# Mutating a Helical Minibinder Against a MoaD/ThiS Family Protein

The starting design was a 66-residue minibinder that laid its second and third helices against a MoaD/ThiS family protein from Chloroflexota, mostly across the target's β-strands. All structures and binding outcomes described here were predicted by a model, and none was measured experimentally.

Target sequence: MKVSVEFYGQSRIISGTASIDLEIFEEPEISSNVLCRYLVEKLPALLDTVISCDTDMVLPSYMCNLNGYSFVGQNFKVSNGDTVLVIPSQSGG

Starting binder: LEEMARELIRLYDEVKRQAPPGEFDSPLAGVWMWYDFYRAETDPDEKRMYLEIGIRALQKLLKMLQ

Co-folded model of the target and the binder:
């Protein structure tokens, strides 16, 4: 399974990259919690700055979007070929 | 930037025209939020970011219809 994650705003600076591609073997679908664990493993700077270690969820300071057209909450599923966008939240935070 | 905003609107209208009624209402609403963010934002780099995301999403939606 291949998933791309794109970082926008402060999360791009924190992660040090605009995007990362993840290959997750033998999984047709993963939860956002599992995705977050992979992200922290690859990009440790995200821990407690973008991703909560307590919940394995993206912090409320950010919102997530699938493929650019589906706003999702902090709990969602990701499938092969998906792109997850991590964007600063408009509500501030 | 205005050229990108016009392209986003053009693609939005095209997807809306081609989609069966009610079929893409939700993703079109999601994409339109990027235009709203663009209009509310003052930093040109952030404005460009919102438009780029919206344009790419519309291109994906249009490809699904073709």
């Amino acid at each position: 399974m291949k998933v791309s994650v794109e970082f926008y705003g402060q999360s791009r600076i924190i992660s040090g990259t605009a995007s990362i591609d993840l290959e997750i073997f033998e999984e047709p679908e993963i939860s956002s919690n599992v995705l977050c664990r992979y992200l922290v493993e690859k990009l440790p700077a995200l821990l407690d700055t973008v991703i909560s270690c307590d919940t394995d969820m993206v912090l409320p300071s950010y919102m997530c979007n699938l493929n650019g057209y589906s706003f999702v909450g902090q709990n969602f599923k990701v499938s092969n070929g998906d792109t997850v966008l991590v964007i600063p939240s408009q509500s501030g935070g | 930037l205005e050229e990108m905003a016009r392209e986003l609107i053009r693609l939005y209208d095209e997807v809306k025209r081609q989609a069966p009624p009610g079929e893409f209402d939700s993703p079109l609403a999601g994409v339109w939020m990027w235009y709203d963010f663009y209009r509310a934002e003052t930093d040109p780099d952030e404005k460009r970011m919102y438009l780029e995301i919206g344009i790419r999403a519309l291109q994906k939606l249009l490809k699904m219809l073709q």

From helix 2, the binder's Pro27 and Val31 touched target Tyr69, while Met33, Trp34 and Phe37 gathered around target Phe71. From helix 3, Met49 and Ile53 rested on target Tyr8, Arg56 formed a salt bridge with target Glu6, and Ala57, Lys60 and Leu61 also met target Tyr69.

Each mutant was made from the best design so far, called the incumbent, and compared with it.

## 1. K60L

K60L was expected to be a much stronger binder and became the incumbent. Lys60, on helix 3, had leaned against target Tyr69, whereas Leu60 settled among the target's Asn67, Gly68, Thr83 and Leu85. A branched hydrocarbon probably suited this uncharged patch better than a flexible, charged side chain.

The whole pose also shifted. Binder Phe24 and the backbone of Glu23 engaged target Tyr69, and binder Glu52 formed a salt bridge with target Arg12. Some helix 2 contacts disappeared, including the hydrogen bond from Trp34 to the backbone of target Gly68.

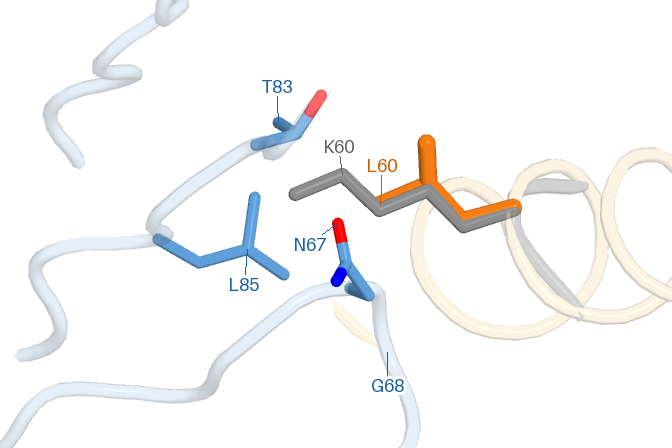
K60L beside target Asn67, Gly68, Thr83 and Leu85, with the earlier binder laid onto the new pose, the old side chain gray, the new one orange and target residues blue. In every panel, a dashed line is a polar contact in that particular model; the text follows the consensus of the predictions, so the two can differ.

## 2. A57K

The calculation strongly disfavored A57K. Ala57, on helix 3, had sat against target Gly68, and with lysine there the model found no reliable binding arrangement. A likely explanation was the cost of burying a charge against the target's backbone.

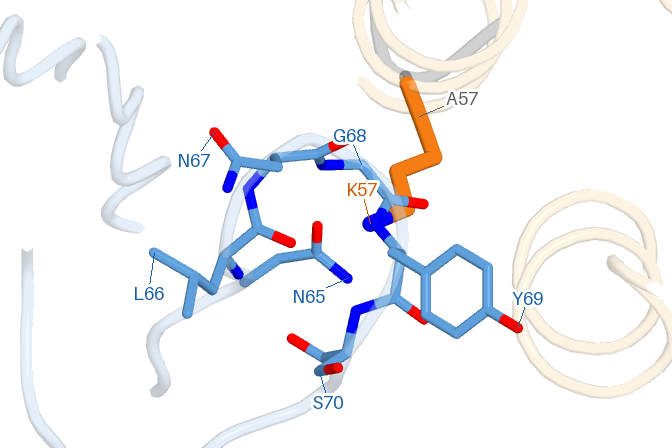
A57K laid onto the incumbent's pose, near target Asn65 through Ser70.

## 3. F37N/M49H

F37N/M49H was expected to be a weaker binder. Phe37, on helix 2, had touched target Gln90, but asparagine made no consistent contact. On helix 3, His49 kept methionine's contacts with target Tyr8 and Pro88 and added a hydrogen bond to the backbone of Gly9. The new bond may have been too little to repay the loss of nonpolar surface.

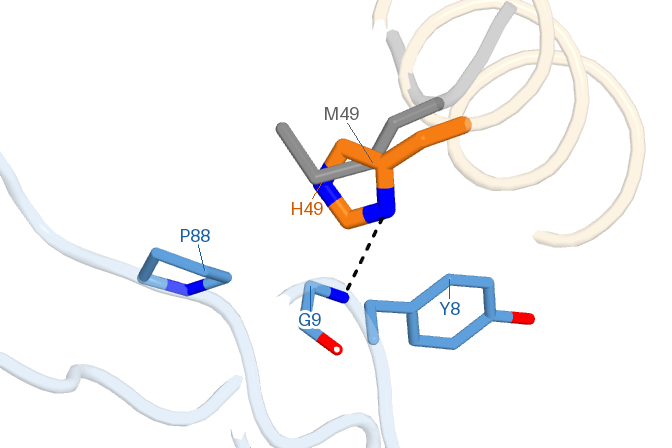
M49H with target Tyr8, Gly9 and Pro88.

## 4. L60V/M64F

The calculation disfavored L60V/M64F. Valine, a carbon shorter than leucine, still reached target Asn67 and Thr83 but lost Gly68 and Leu85. One turn along helix 3, Phe64 touched target Asn67 where methionine had touched Tyr69. Either change could have loosened this end of the interface.

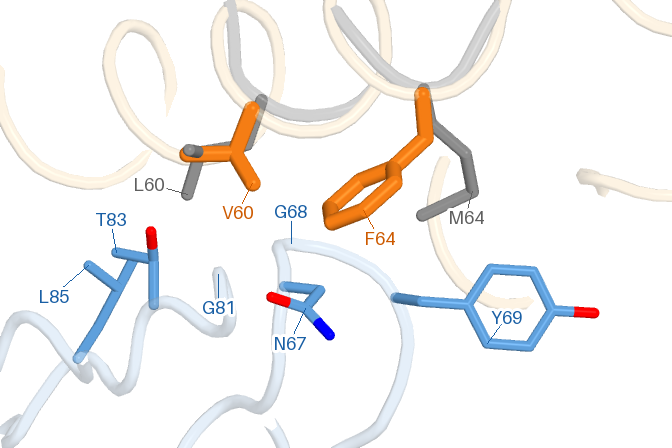
L60V/M64F with target Asn67, Gly68, Tyr69, Gly81, Thr83 and Leu85.

## 5. I53R/L60T

A much weaker binder was expected from I53R/L60T, and the model could not place it with confidence. Ile53, in the middle of helix 3, had lain against target Tyr8 and Ile87. Arginine brought a charge to that hydrophobic surface, while threonine made position 60 shorter and more polar, so both mutations were plausible causes.

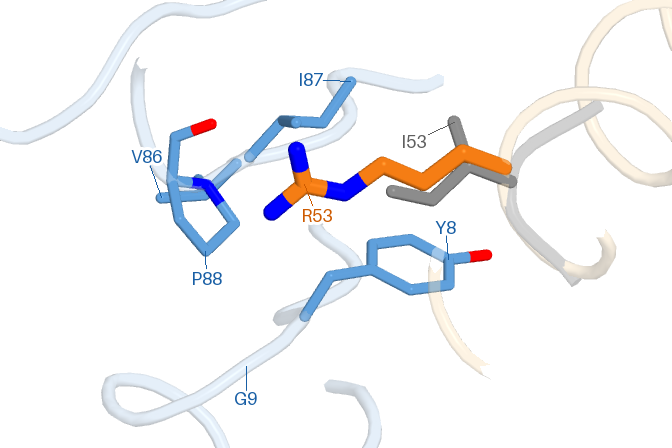
I53R laid onto the incumbent's pose, near target Tyr8, Gly9, Val86, Ile87 and Pro88.

## 6. W34Y/A57M

W34Y/A57M was favored by the calculation, and both mutations were carried forward. On helix 2, Tyr34 kept tryptophan's contacts with target Phe71 and Ile87 but gave up Asn65. Met57 kept alanine's contact with target Gly68 and extended to Phe71. Elsewhere, binder Arg56 gained target Leu85, and binder Met49 left target Tyr8.

The smaller ring may have made room for the longer methionine, although neither mutation was tested alone. Since methionine is long but neutral, the earlier result with Lys57 seemed more a matter of charge than of length.

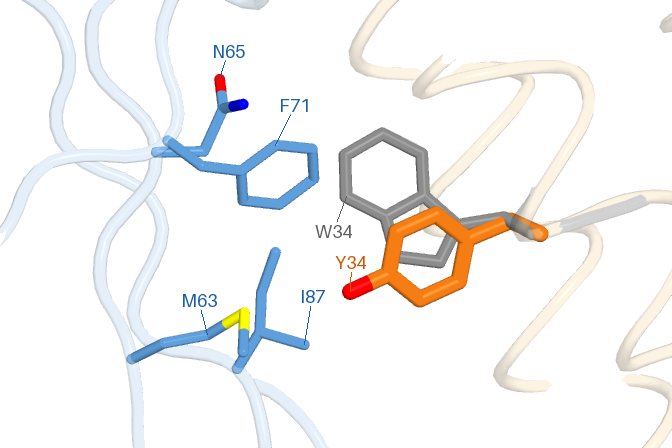
W34Y with target Met63, Asn65, Phe71 and Ile87.

## 7. P27L/F37I

This pair of helix 2 mutations, P27L/F37I, was strongly disfavored by the calculation. Leu27 still touched target Tyr69, and Ile37 still touched target Gln90. However, binder Glu23 lost its backbone hydrogen bond to target Tyr69, and binder Met33 came away from target Phe71. Proline restricts the backbone, so replacing it may have altered how the start of the helix was presented.

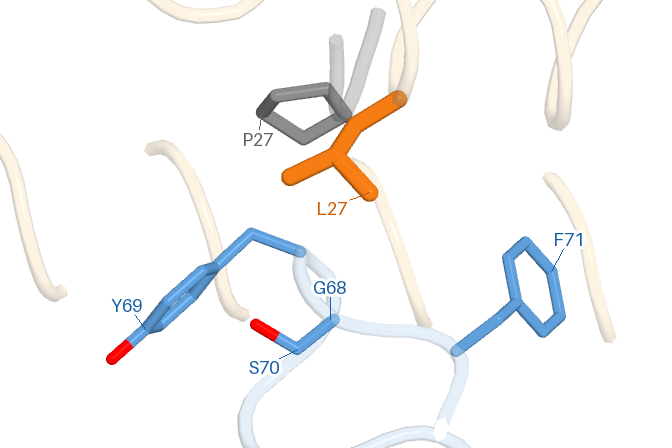
P27L with target Gly68, Tyr69, Ser70 and Phe71.

## 8. E52P/L61V

E52P/L61V was expected to bind much more weakly. Pro52 gave up the salt bridge to target Arg12 and only grazed Tyr8. Lacking an amide hydrogen, it probably also strained helix 3. Further along, Val61 kept target Gly68 but fell short of Tyr69, which leucine had reached.

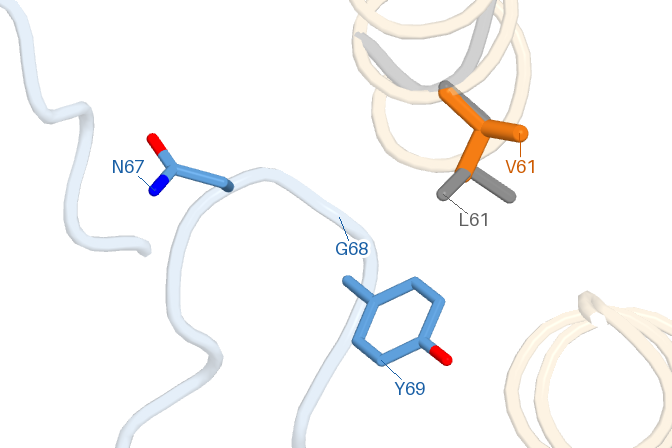
L61V with target Asn67, Gly68 and Tyr69.

## 9. F24W/Y50F

The calculation went against F24W/Y50F, marking it as a weaker binder. Trp24, on helix 2, met target Tyr69 as phenylalanine had. On helix 3, Tyr50 had hydrogen-bonded to target Gln90, whereas Phe50, without the hydroxyl, simply rested against it. The contacts did not reveal whether the bulkier ring or the missing bond mattered more.

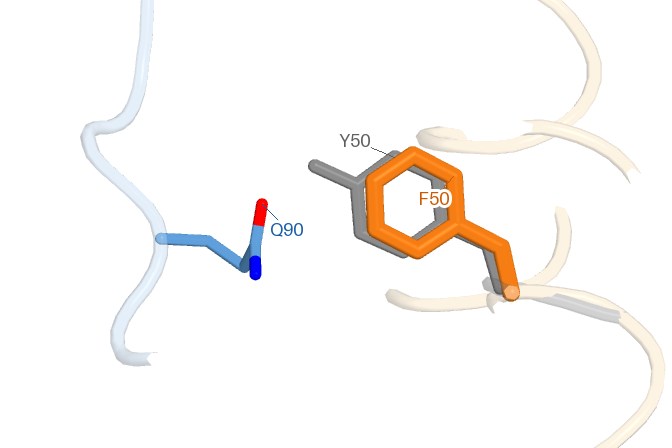
Y50F with target Gln90.

## 10. Y34T/L61W

Y34T/L61W was expected to be a far weaker binder. Thr34 lost target Ile87 and hardly reached Phe71, while Trp61 kept target Tyr69 but lost Gly68. Binder Phe24 also left target Tyr69, and both Phe37 and Tyr50 lost their contacts with target Gln90. Shrinking one interface residue while enlarging another may have unsettled the binder's seating.

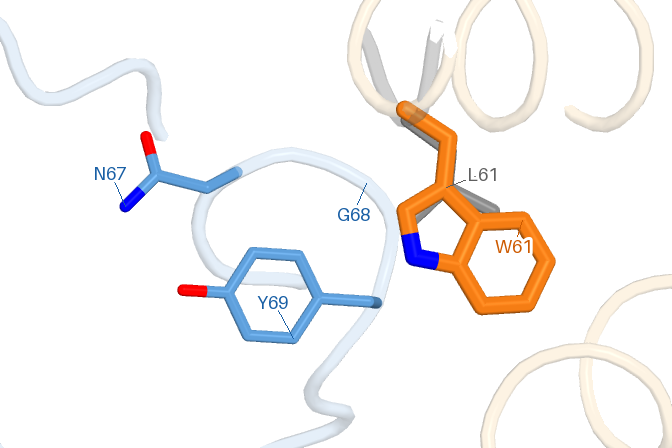
L61W with target Asn67, Gly68 and Tyr69.

## 11. I53V/M57W

The calculation strongly disfavored I53V/M57W. Val53 kept target Tyr8 but no longer reached Ile87. Trp57 spread more widely than methionine, over the target's Asn65, Gly68, Phe71 and Ile87, yet binder Met33 and Tyr34 both lost target Phe71. The large ring may have won its contacts by crowding out helix 2.

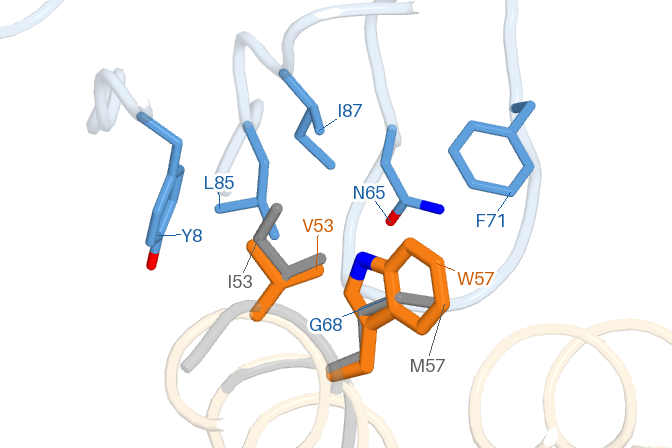
I53V/M57W with target Tyr8, Asn65, Gly68, Phe71, Leu85 and Ile87.

## 12. F37L

F37L was expected to bind about as well as the incumbent, which stayed in place. Leucine only brushed target Gln90, and binder Met33 lost target Phe71. Neither contact appeared essential, and position 37 did not seem to require an aromatic ring.

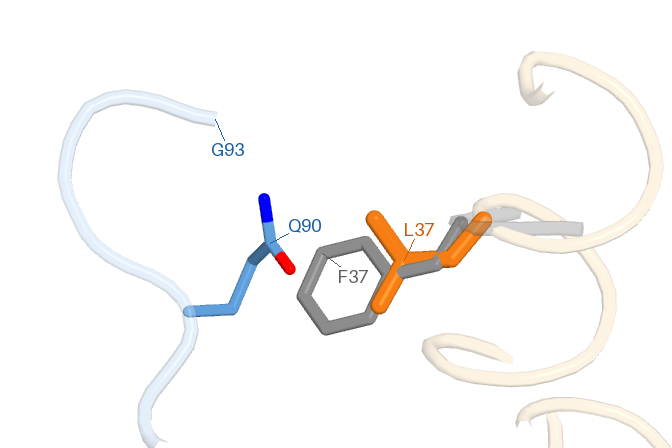
F37L with target Gln90 and Gly93.

## 13. F24I/Y34I

Weaker binding was expected for F24I/Y34I. Ile24 scarcely met target Tyr69, and Ile34 kept target Phe71 but lost Ile87. Binder Met49 and Glu52 picked up target Tyr8, apparently without making up the difference. Isoleucine is hydrophobic, but it lacks the reach and flat face that probably suited these aromatic partners.

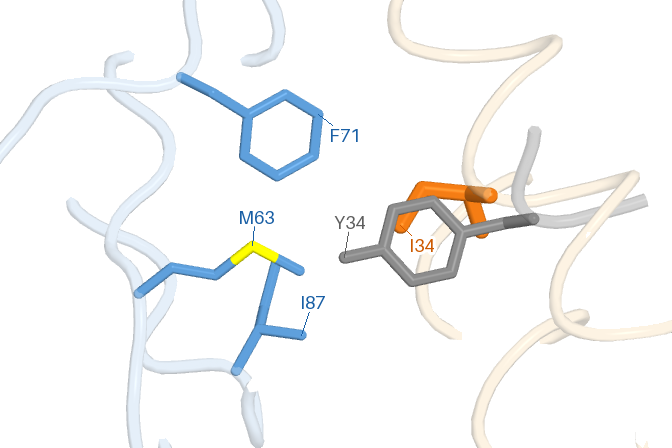
Y34I with target Met63, Phe71 and Ile87.

## 14. G30Y/Y50F

G30Y/Y50F was expected to be a stronger binder and replaced the incumbent. Gly30, on helix 2, had made only marginal contact with target Phe71. Tyr30 supplied a ring to lie against it, while binder Met33 lost its contact there. Phe50 again traded a hydrogen bond to target Gln90 for simple packing.

Because Y50F had also appeared in a disfavored mutant, G30Y was the likelier source of the gain, though it was not tested alone. Replacing glycine may also have steadied the helix.

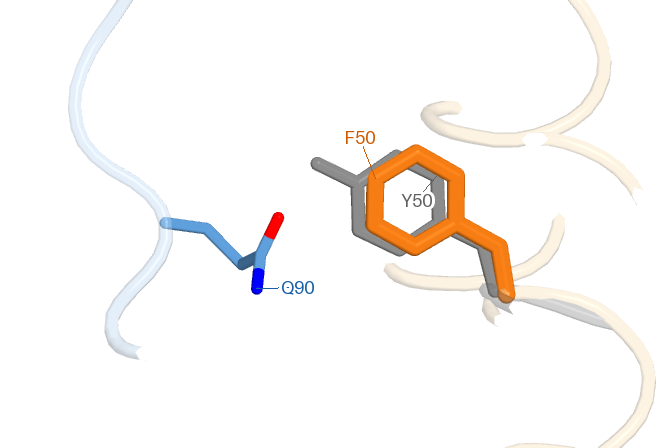
Y50F with target Gln90.

## 15. F24I/Y34M

F24I/Y34M was heavily disfavored by the calculation. This time Ile24 remained against target Tyr69, but Met34 made little of the contact that tyrosine had with target Phe71. The result again suggested that aliphatic side chains were poor substitutes for this pair of rings, without separating their contributions.

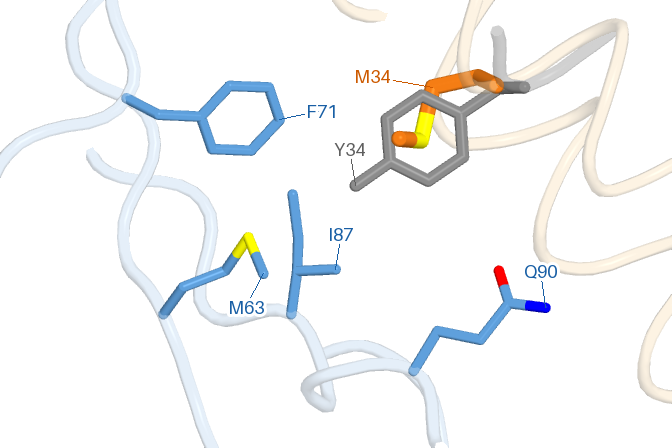
Y34M with target Met63, Phe71, Ile87 and Gln90.

## 16. F24H

The single mutation F24H was expected to give a weaker binder. Histidine still touched target Tyr69, although binder Met64 lost its own contact with that residue. The smaller, more polar ring probably made a poorer partner for the tyrosine than phenylalanine had.

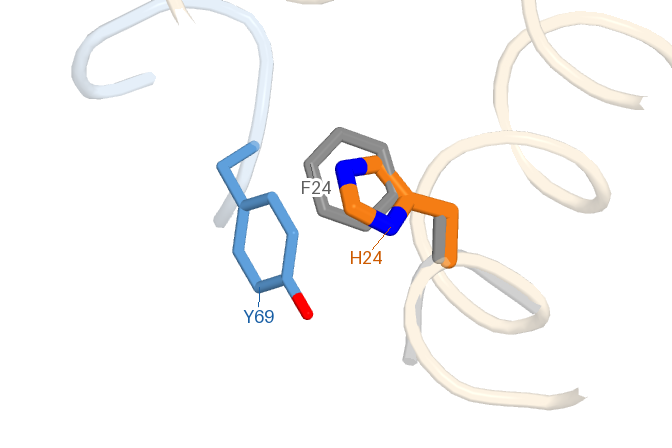
F24H with target Tyr69.

## 17. Y34W/I53S

The calculation strongly disfavored Y34W/I53S and gave no dependable pose. Tryptophan had been compatible with docking in earlier designs, so suspicion fell on Ser53, too small and polar to replace isoleucine against target Tyr8 and Ile87. Still, the binder now carried Tyr30 and Met57, which might have left Trp34 less room beside target Phe71.

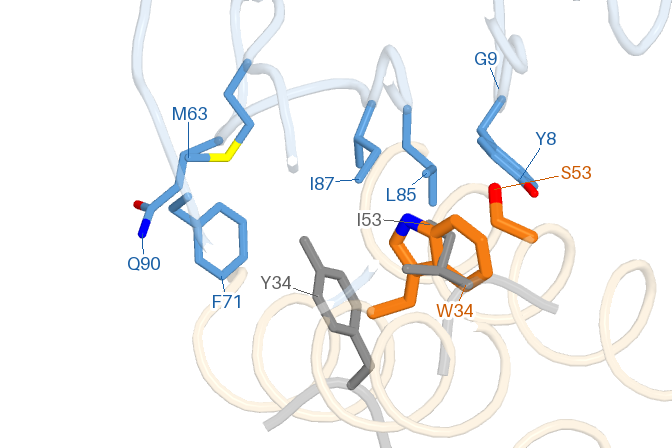
Y34W/I53S with target Tyr8, Gly9, Met63, Phe71, Leu85, Ile87 and Gln90.

## 18. R56Y

R56Y was expected to be a weaker binder. Arg56, on helix 3, had lain against target Leu85 while forming its salt bridge with Glu6. Tyrosine touched both and added Thr83, but it could not pair charges, and binder Leu60 lost target Leu85. The extra packing seemed a poor exchange for the salt bridge.

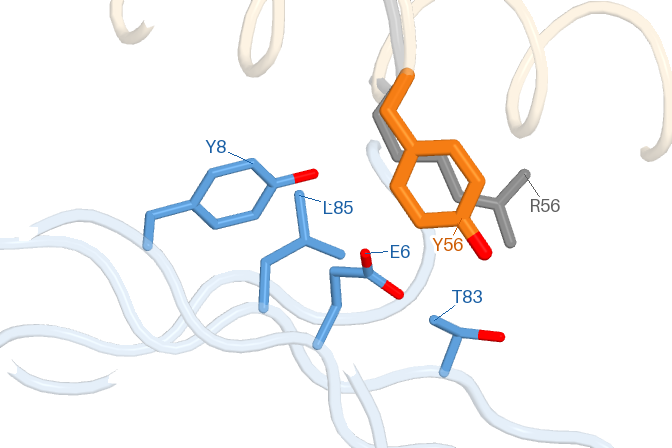
R56Y with target Glu6, Tyr8, Thr83 and Leu85.

## 19. F37L/R56N

F37L/R56N was expected to be a far weaker binder, and its position on the target was left uncertain. F37L alone had made little difference in an earlier incumbent, which pointed to R56N as the main cause. Asparagine had neither the charge to pair with target Glu6 nor, presumably, the length to cover Leu85.

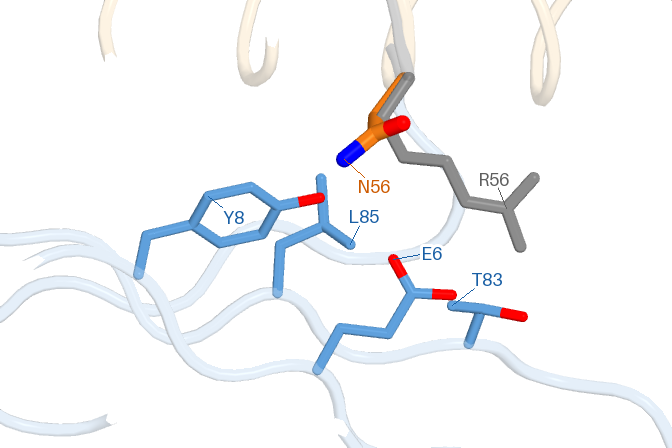
R56N laid onto the incumbent's pose, near target Glu6, Tyr8, Thr83 and Leu85.

## The final design

The best design was mutant 14, which carried G30Y/W34Y/Y50F/A57M/K60L relative to the start. It was expected to be a much stronger binder than the starting design, and its interface was predicted with confidence.

Final binder: LEEMARELIRLYDEVKRQAPPGEFDSPLAYVWMYYDFYRAETDPDEKRMFLEIGIRMLQLLLKMLQ

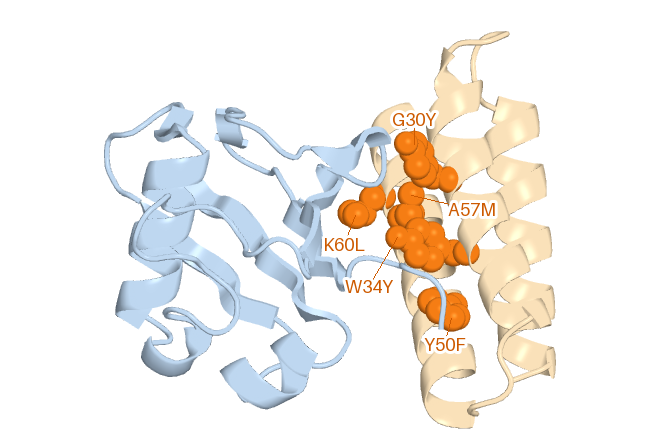
The final complex, with the target pale blue, the binder pale orange and the side chains that differ from the start shown as orange spheres.

## What this target wants from a binder

The predictions favored a well-fitted nonpolar stripe along binder helix 3. Leu60, the only improvement traced to a single mutation, covered the target's Asn67, Gly68, Thr83 and Leu85. Ile53 spanned target Tyr8 and Ile87, Met57 reached Gly68 and Phe71, and Leu61 met Gly68 and Tyr69. Beside this stripe, the models favored a long, positive side chain at binder position 56 for target Glu6. Binder Glu52 paired with target Arg12, though its value was never isolated.

On helix 2, the predictions favored aromatic rings facing the target's own: Phe24 against target Tyr69, supported by Pro27, and Tyr30 and Tyr34 against target Phe71. Contacts with target Gln90 appeared more negotiable, since binder position 37 accepted leucine and the final design did without the hydrogen bond from position 50.

The calculation disfavored mutants with charge at binder positions 53 or 57, shorter side chains at 53, 60 or 61, tryptophan at 24, 57 or 61, nonaromatic residues at 34, or proline within helix 3. Most of these changes were tested in pairs, so the individual assignments remained inferences. Overall, the predictions favored side chains sized to their patch of the target, and added contacts did not help when neighboring ones were lost.